The target is a polymer-forming cytoskeletal protein: MKPKTINVTLLATGLVVQGDLILDHGMSAFALVSGSIISTAGLLHIGQGGMIKGKVQGEIVRIDGVVEGDVHAREMLEINGVVKGNVYYCGTIRLGPHAALNGQLKRVPRELTIEAPTAGAPLTDDTNTTALPTS

The starting design is a 91-residue minibinder: DDYLEIKSDDDGYIIISNSAGSIIKLNLKGAKNKNRYPFDLEKNKDGYILILEIEYEKEDKKSGEIKTYSRTYKIKTKDDKLYYYYTDKKI

Predicted starting complex, target first:
């Protein structure tokens, strides 16, 4: 009997990384990282006491520590710590009771949260006429 | 387990809910920035205050001109319930 393998990279307290981290699985980072962290799969967790000075980008992102930079989350973003930067999302955002955001939340199409923008479908194919609100 | 949840739907609504099951739904149809919601968070002793600003256009029936308005929503929590109000400003 073999359990399902779950790959998670752990960056323990006391580690200092200078550079970008690119991975295809989950991560828990309690370290200081001066650079970007980009994960294509799994949970990207910035643990309490961790500090990221750069971009954090993933599918499911949980921030319990500090991010000084922009955050991109495709499916889910949970903020329980501090984000100093803009948040780009297309799924769900949860804000814990002690969350702090110094920046703006910006909803983007799913294809733009991880990759550079590509030519999308024409905006006129199914454009609804914007109704003018009455006030 | 306390949280605020924010999501958008395809019909131009933004849905804000909390862990106590309170839900508000803001109609952003007609907003010029409906796919991008710049907003700020303020915290007080009663919880979060979310501030959302949208822009929309409205024809002035007196002049026939199309004028741009800014609507500022404030979303607050009291006794685990979400409520909101807004103000409009011509720009």
């Amino acid at each position: 009997m073999k359990p399902k393998t779950i790959n998670v990279t752990l960056l323990a307290t006391g580690l200092v990384v200078q550079g970008d981290l690119i991975l295809d699985h989950g991560m828990s980072a309690f370290a200081l990282v001066s650079g970007s962290i980009i994960s294509t799969a799994g949970l990207l967790h910035i643990g309490q006491g961790g500090m990221i000075k750069g971009k954090v980008q993933g599918e499911i992102v949980r921030i319990d520590g500090v991010v000084e930079g922009d955050v991109h989350a495709r499916e889910m973003l949970e903020i329980n710590g501090v984000v100093k930067g803009n948040v780009y999302y297309c799924g769900t955002i949860r804000l814990g009771p002690h969350a702090a955001l110094n920046g703006q939340l910006k909803r983007v199409p799913r294809e733009l949260t991880i990759e550079a923008p590509t030519a999308g479908a024409p905006l006129t194919d199914d454009t609804n006429t914007t109704a003018l609100p009455t006030s | 387990d306390d949280y605020l949840e924010i999501k958008s739907d395809d019909d131009g609504y933004i849905i804000i809910s909390n862990s106590a099951g309170s839900i508000i739904k803001l109609n952003l149809k007609g907003a010029k920035n409906k796919n991008r919601y710049p907003f700020d968070l303020e915290k007080n002793k009663d919880g979060y205050i979310l501030i959302l600003e949208i822009e929309y256009e409205k024809e002035d029936k007196k002049s026939g001109e199309i004028k741009t308005y800014s609507r500022t929503y404030k979303i607050k929590t009291k006794d685990d319930k979400l409520y909101y109000y807004y103000t409009d400003k011509k720009i």

The site is formed mainly by target strands around Ile93 and Leu105 and the Pro97 loop between them. Binder Leu4 and Ile6 make backbone hydrogen bonds with target Leu95 and Ile93, while a binder loop, residues 35–39, lies along target Gln104–Arg107. All structures and outcomes here are computed rather than measured, so every statement about binding is a prediction.

Trial 1 combines p.Ser8Asp, p.Ile15Thr, p.Asn35Asp and p.Lys76Ile for a predicted gain. Binder Ser8 only rests against target Arg107, whereas Asp8 adds a salt bridge to it and hydrogen bonds to the backbone of target Gly91. Binder residue 35 trades a hydrogen bond to target Arg107 for contact with Pro109, and binder residues 15 and 76 make no lasting contact. Asp8 is a plausible cause, though not isolated. All four swaps enter the working design.

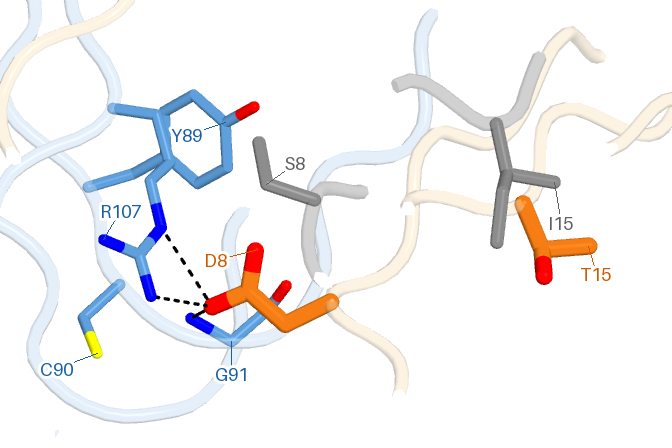
Swaps p.Ser8Asp and p.Ile15Thr are shown with target Gly91 and Arg107, with old side chains gray, new ones orange and target residues blue. Dashes in these pictures mark polar contacts in a single prediction; the text goes by what most predictions agree on, which may be fewer bonds.

In trial 2, p.Leu4Tyr, p.Ile6Thr, p.Asp8Asn and p.Leu41Pro score far below the working design. The original residues pair with the target backbone at Gly91, Ile93 and Leu95 and supply nonpolar packing. The variant cannot be placed reliably, and no single swap can be blamed.

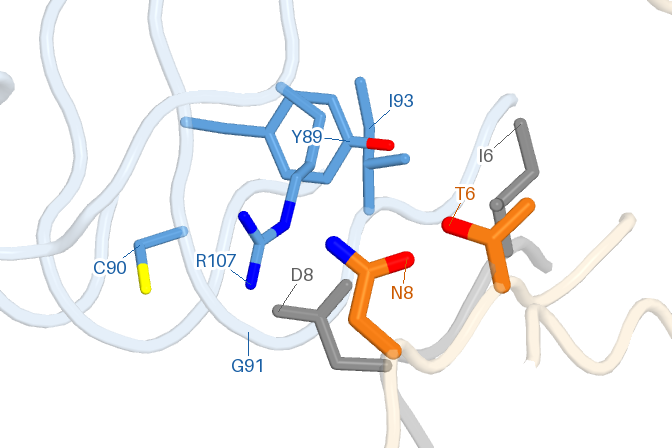
Swaps p.Asp8Asn and p.Ile6Thr are overlaid on the earlier pose beside target Gly91, Ile93 and Arg107.

Trial 3 makes p.Ile23Ser, p.Asp35Glu, p.Arg36Asp and p.Phe39Glu, with a large predicted loss. Binder Phe39's packing and backbone bond with target Leu105 disappear, as does binder Asp35's contact with target Pro109. None of the new residues holds a steady contact, suggesting that so acidic a loop suits this partly nonpolar surface poorly.

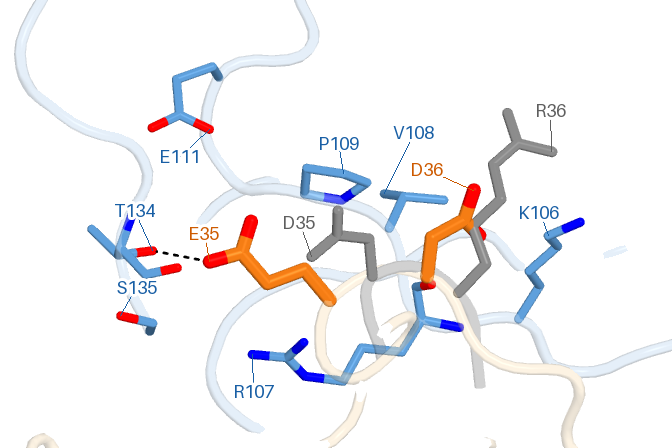
Swaps p.Asp35Glu and p.Arg36Asp appear with target Lys106, Arg107, Val108 and Pro109.

Trial 4, p.Arg36Asn with p.Phe39Met, scores above the working design. Binder Arg36 only grazes the target, while Asn36 takes over from Asp35 against target Pro109. Binder Met39 keeps both interactions with target Leu105 and also reaches Tyr89, perhaps because its flexible chain adapts better than a ring. Both swaps are kept, and their contributions cannot be separated.

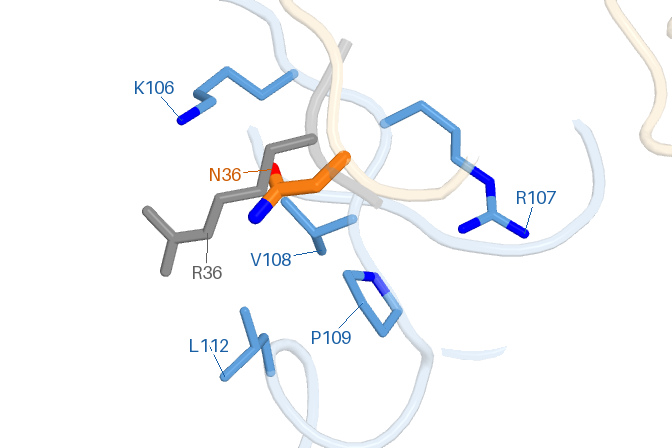
Swap p.Arg36Asn is shown near target Arg107, Pro109 and Leu112.

In trial 5, p.Asp8Lys alone brings a large predicted loss. No dependable pose emerges. A positive charge replaces the carboxylate that pairs with target Arg107, so a lost salt bridge and added repulsion are likely explanations.

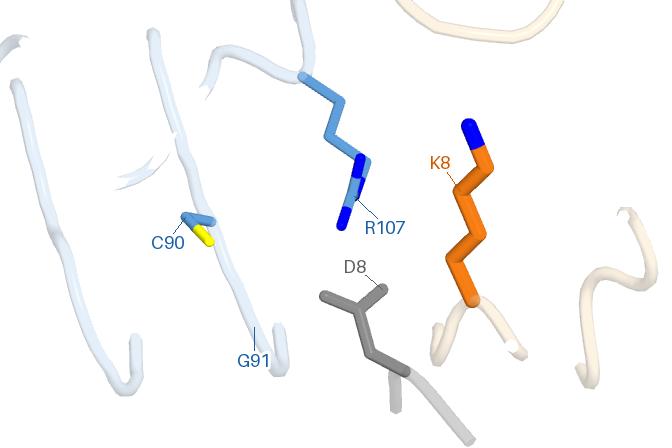
Swap p.Asp8Lys appears with target Cys90, Gly91 and Arg107.

Trial 6, p.Glu5Leu, falls far below the working design. Binder Leu5 lies against target Thr92 and Arg94 but cannot reproduce the glutamate's salt bridge to Arg94. The binder shifts, and its Ile6 and Asn36 lose their packing. Nonpolar contact appears to be a poor substitute for this charge pair.

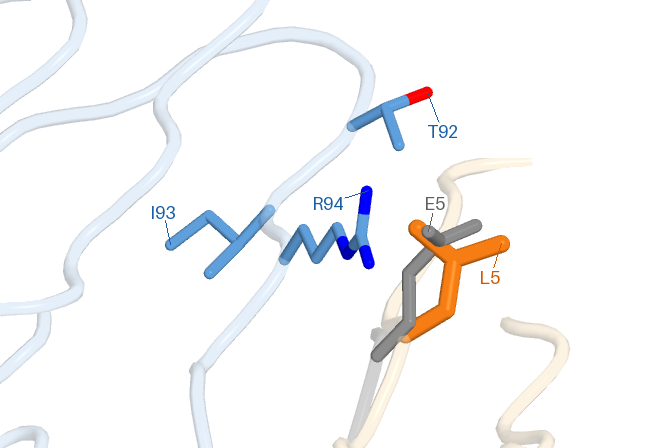
Swap p.Glu5Leu is shown with target Thr92 and Arg94, the old binder overlaid on the new pose.

Trial 7 pairs p.Glu5Ile with p.Tyr37Ile, and the predicted loss is large. The salt bridge to target Arg94 is again missing. In a shifted pose, binder residue 37 moves its backbone bond and packing from target Arg107 to Leu105, suggesting that the loop slips along the target strand.

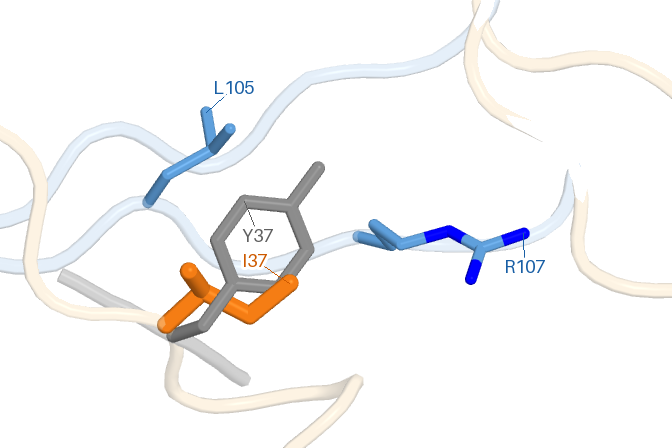
Swap p.Tyr37Ile is shown with target Leu105 and Arg107, the old binder overlaid on the new pose.

With p.Tyr3Gln and p.Tyr48Asn, trial 8 scores far below the working design. Binder Tyr3 normally leans on target Arg94, while binder Tyr48 contacts target Pro97 and hydrogen-bonds to the Gly96 backbone. Smaller amides may lack the rings' surface and reach, but the variant's placement is too uncertain to tell.

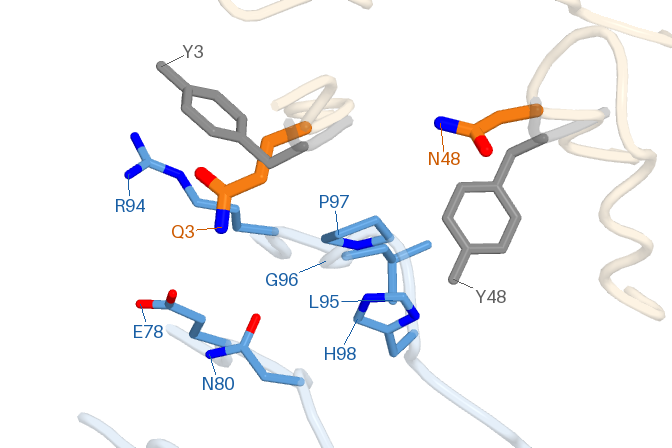
Swaps p.Tyr3Gln and p.Tyr48Asn are overlaid on the earlier pose near target Arg94, Gly96 and Pro97.

Trial 9 introduces p.Asp2Leu and yields a predicted gain. Binder Asp2 sits against target Pro97, whereas Leu2 only brushes target Leu95 and Pro97. The benefit may be indirect, since neighboring binder Asp1 gains a hydrogen bond to target His98. Leu2 joins the working design.

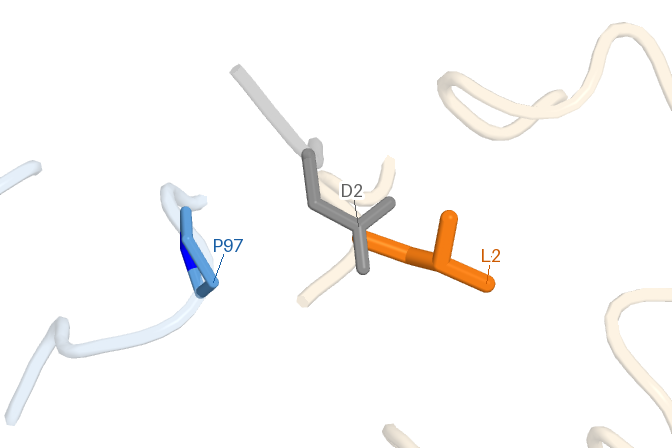
Swap p.Asp2Leu is shown beside target Pro97.

In trial 10, p.Leu2Asp and p.Asp40Pro give a predicted loss. Binder Asp2 regains target Pro97, but binder Asp1 loses both Pro97 and His98. Binder Pro40 adds only a glancing contact with target Leu105, and the backbone pairing of binder Asp8 with target Gly91 breaks. Either swap could contribute.

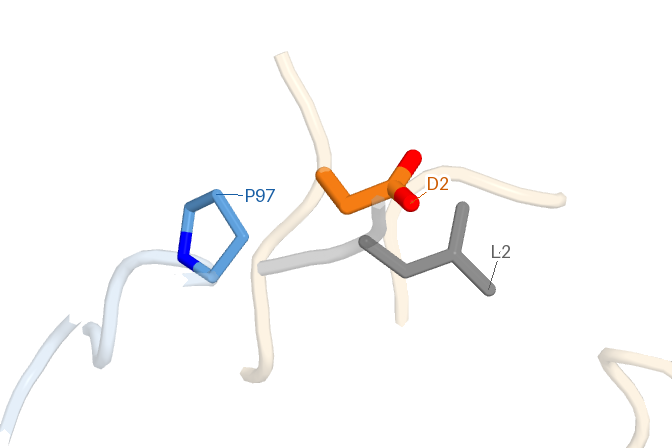
Swap p.Leu2Asp appears with target Pro97.

Trial 11, p.Asp1Phe with p.Asp35Trp, scores below the working design. Binder Phe1 still meets target Pro97 but lacks the hydrogen bond to His98. Binder Trp35 retains a backbone hydrogen bond to target Arg107, with packing in place of the aspartate's salt bridge. New hydrogen bonds from binder Asn36 and Lys43 apparently do not compensate.

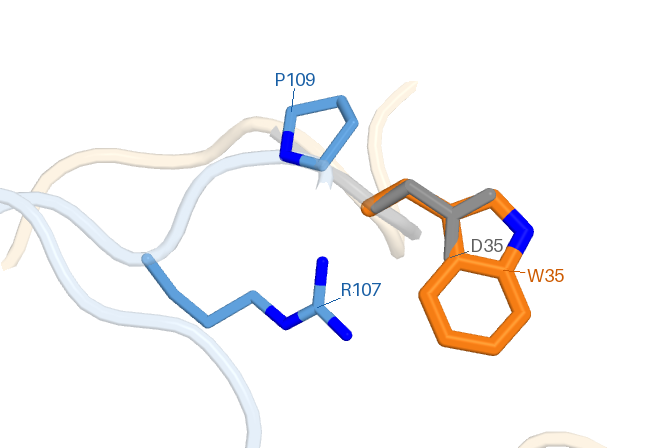
Swap p.Asp35Trp is shown with target Arg107 and Pro109.

Trial 12 combines p.Tyr37Asn and p.Lys74Tyr for a large predicted loss. Binder Asn37 hydrogen-bonds to target Arg107 but lacks the tyrosine's packing and backbone pairing. The pose moves, breaking binder Asp8's hydrogen bonds to target Gly91. Binder residue 74 has no stable contact in either form, making position 37 the likelier cause.

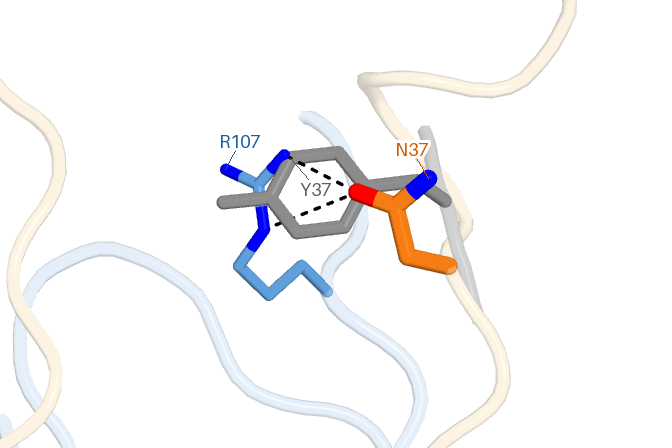
Swap p.Tyr37Asn appears beside target Arg107.

In trial 13, p.Asp1Trp scores far below the working design. Binder Asp1 engages target Pro97 and His98, whereas Trp1 hardly reaches Pro97 and makes no hydrogen bond to His98. A small polar side chain seems better suited here.

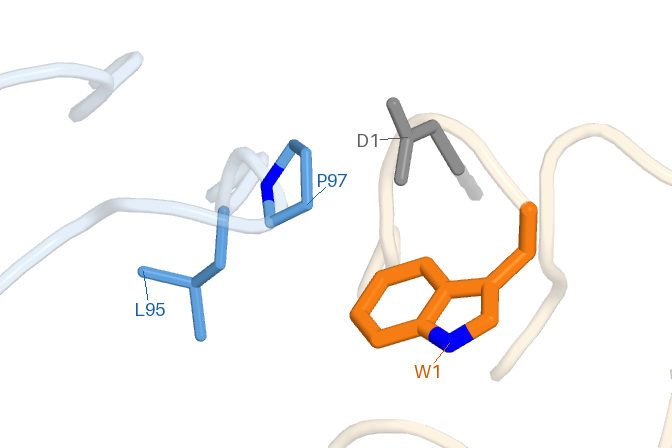
Swap p.Asp1Trp is shown with target Leu95 and Pro97, the old binder overlaid on the new pose.

Trial 14 makes p.Asp8Leu, and a large predicted loss follows. In an altered pose, binder Leu8 only skims target Gly91 and Arg107, without the aspartate's hydrogen bonds or salt bridge. Together with the lysine result, this suggests that losing the carboxylate is costly even without charge reversal.

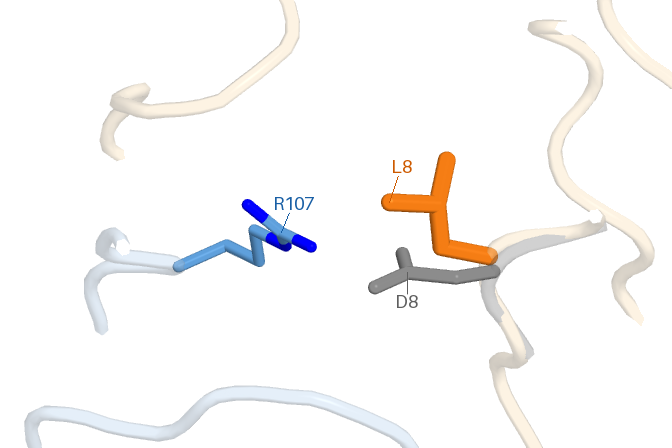
Swap p.Asp8Leu is shown with target Arg107, the old binder overlaid on the new pose.

With p.Leu41Arg, trial 15 lands far below the working design. Binder residue 41 gives up packing against target Leu95 for contact with Ala99 and hydrogen bonds to the Gly96 and Pro97 backbone. The binder moves, and its Asp8 and Asp35 each lose a hydrogen bond. The long, charged side chain seems to be accommodated at the expense of contacts elsewhere.

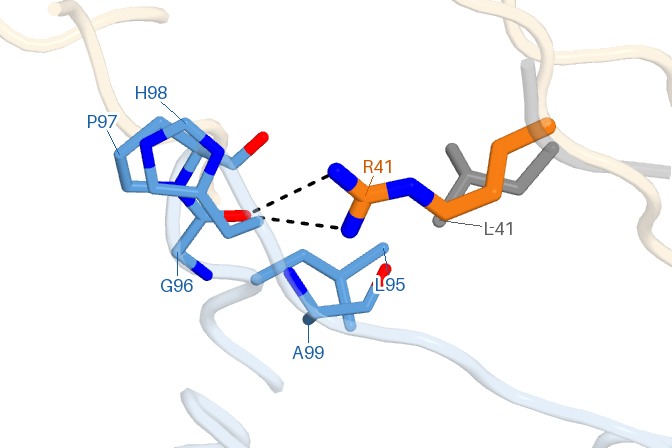
Swap p.Leu41Arg is shown with target Leu95 through Ala99, the old binder overlaid on the new pose.

Trial 16, p.Leu2Asp with p.Thr68Lys, produces a predicted loss. Binder residue 68 makes no persistent contact before or after. As in trial 10, binder Asp2 settles on target Pro97 while binder Asp1 loses Pro97 and His98, supporting an indirect role for Leu2.

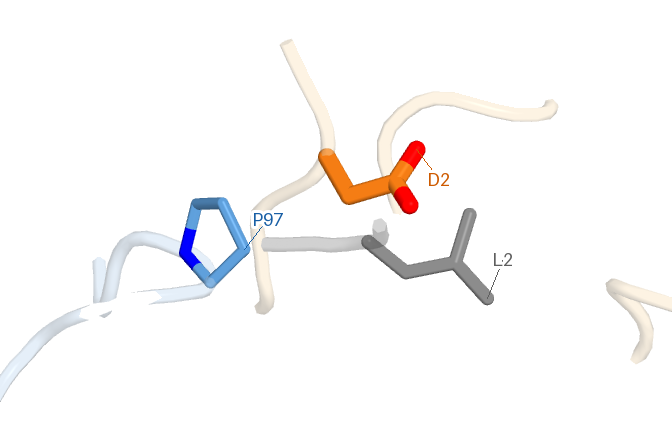
Swap p.Leu2Asp is drawn next to target Pro97.

In trial 17, p.Leu4Glu causes a large predicted loss. The variant has no trustworthy pose. Binder Leu4 bonds to target Leu95 through its backbone, which glutamate could also do, so the contacts do not explain the result. A charge here may disturb the binder strand's own packing.

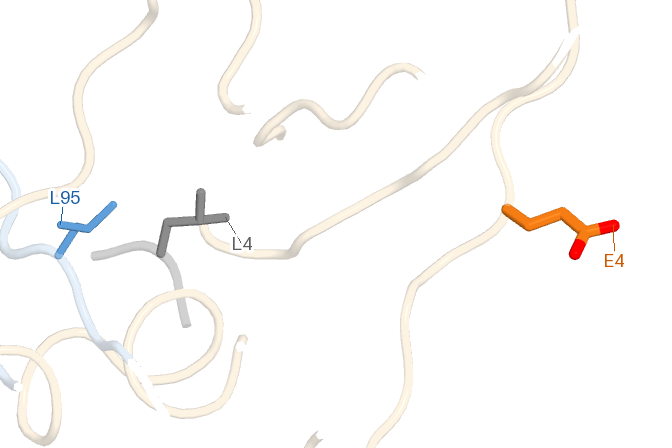
Swap p.Leu4Glu is overlaid on the earlier pose beside target Leu95.

Trial 18 groups p.Leu2Asp, p.Leu4Asp, p.Ile6Leu and p.Asp8Asn, and scores far below the working design. The binder residues paired with target Gly91, Ile93 and Leu95 all change, and no reliable complex is modeled. Weaker strand pairing and loss of the salt bridge to target Arg107 are both plausible causes.

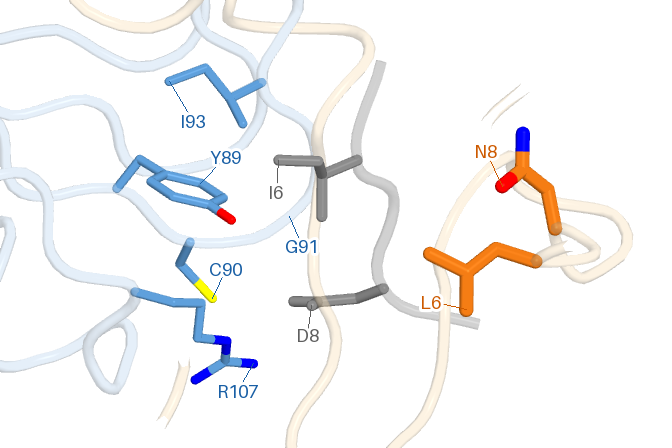
Swaps p.Asp8Asn and p.Ile6Leu are overlaid on the earlier pose near target Gly91, Ile93 and Arg107.

The best design overall carries the swaps from trials 1, 4 and 9, scores far above the start and has a confidently predicted interface: DLYLEIKDDDDGYITISNSAGSIIKLNLKGAKNKDNYPMDLEKNKDGYILILEIEYEKEDKKSGEIKTYSRTYKIITKDDKLYYYYTDKKI

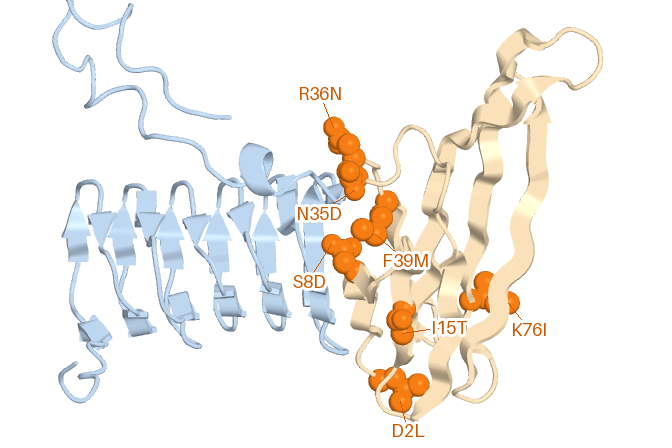
The final complex shows the target in pale blue and the binder in pale orange, with side chains that differ from the start as orange spheres.

The predictions favor a binder that pairs its backbone with two stretches of this target: binder positions 4, 6 and 8 with target Leu95, Ile93 and Gly91, and binder positions 37 and 39 with target Arg107 and Leu105. They favor acidic side chains opposite the target's arginines, with binder Glu5 facing Arg94 and binder Asp8 and Asp35 facing Arg107. Single swaps support this for positions 5 and 8. Binder Asp1 is preferred beside target His98, apparently helped by leucine at binder position 2.

Around these polar contacts, the predictions favor leucine at binder positions 4 and 41. On the weaker evidence of combined swaps, they also favor binder Ile6, Asn36 and Met39, and tyrosines at 3, 37 and 48. They argue against bulky aromatics at binder position 1, a charge at 4 or 41, nonpolar replacements at 5 or 8, a positive charge at 8, and a heavily acidic 35–39 loop.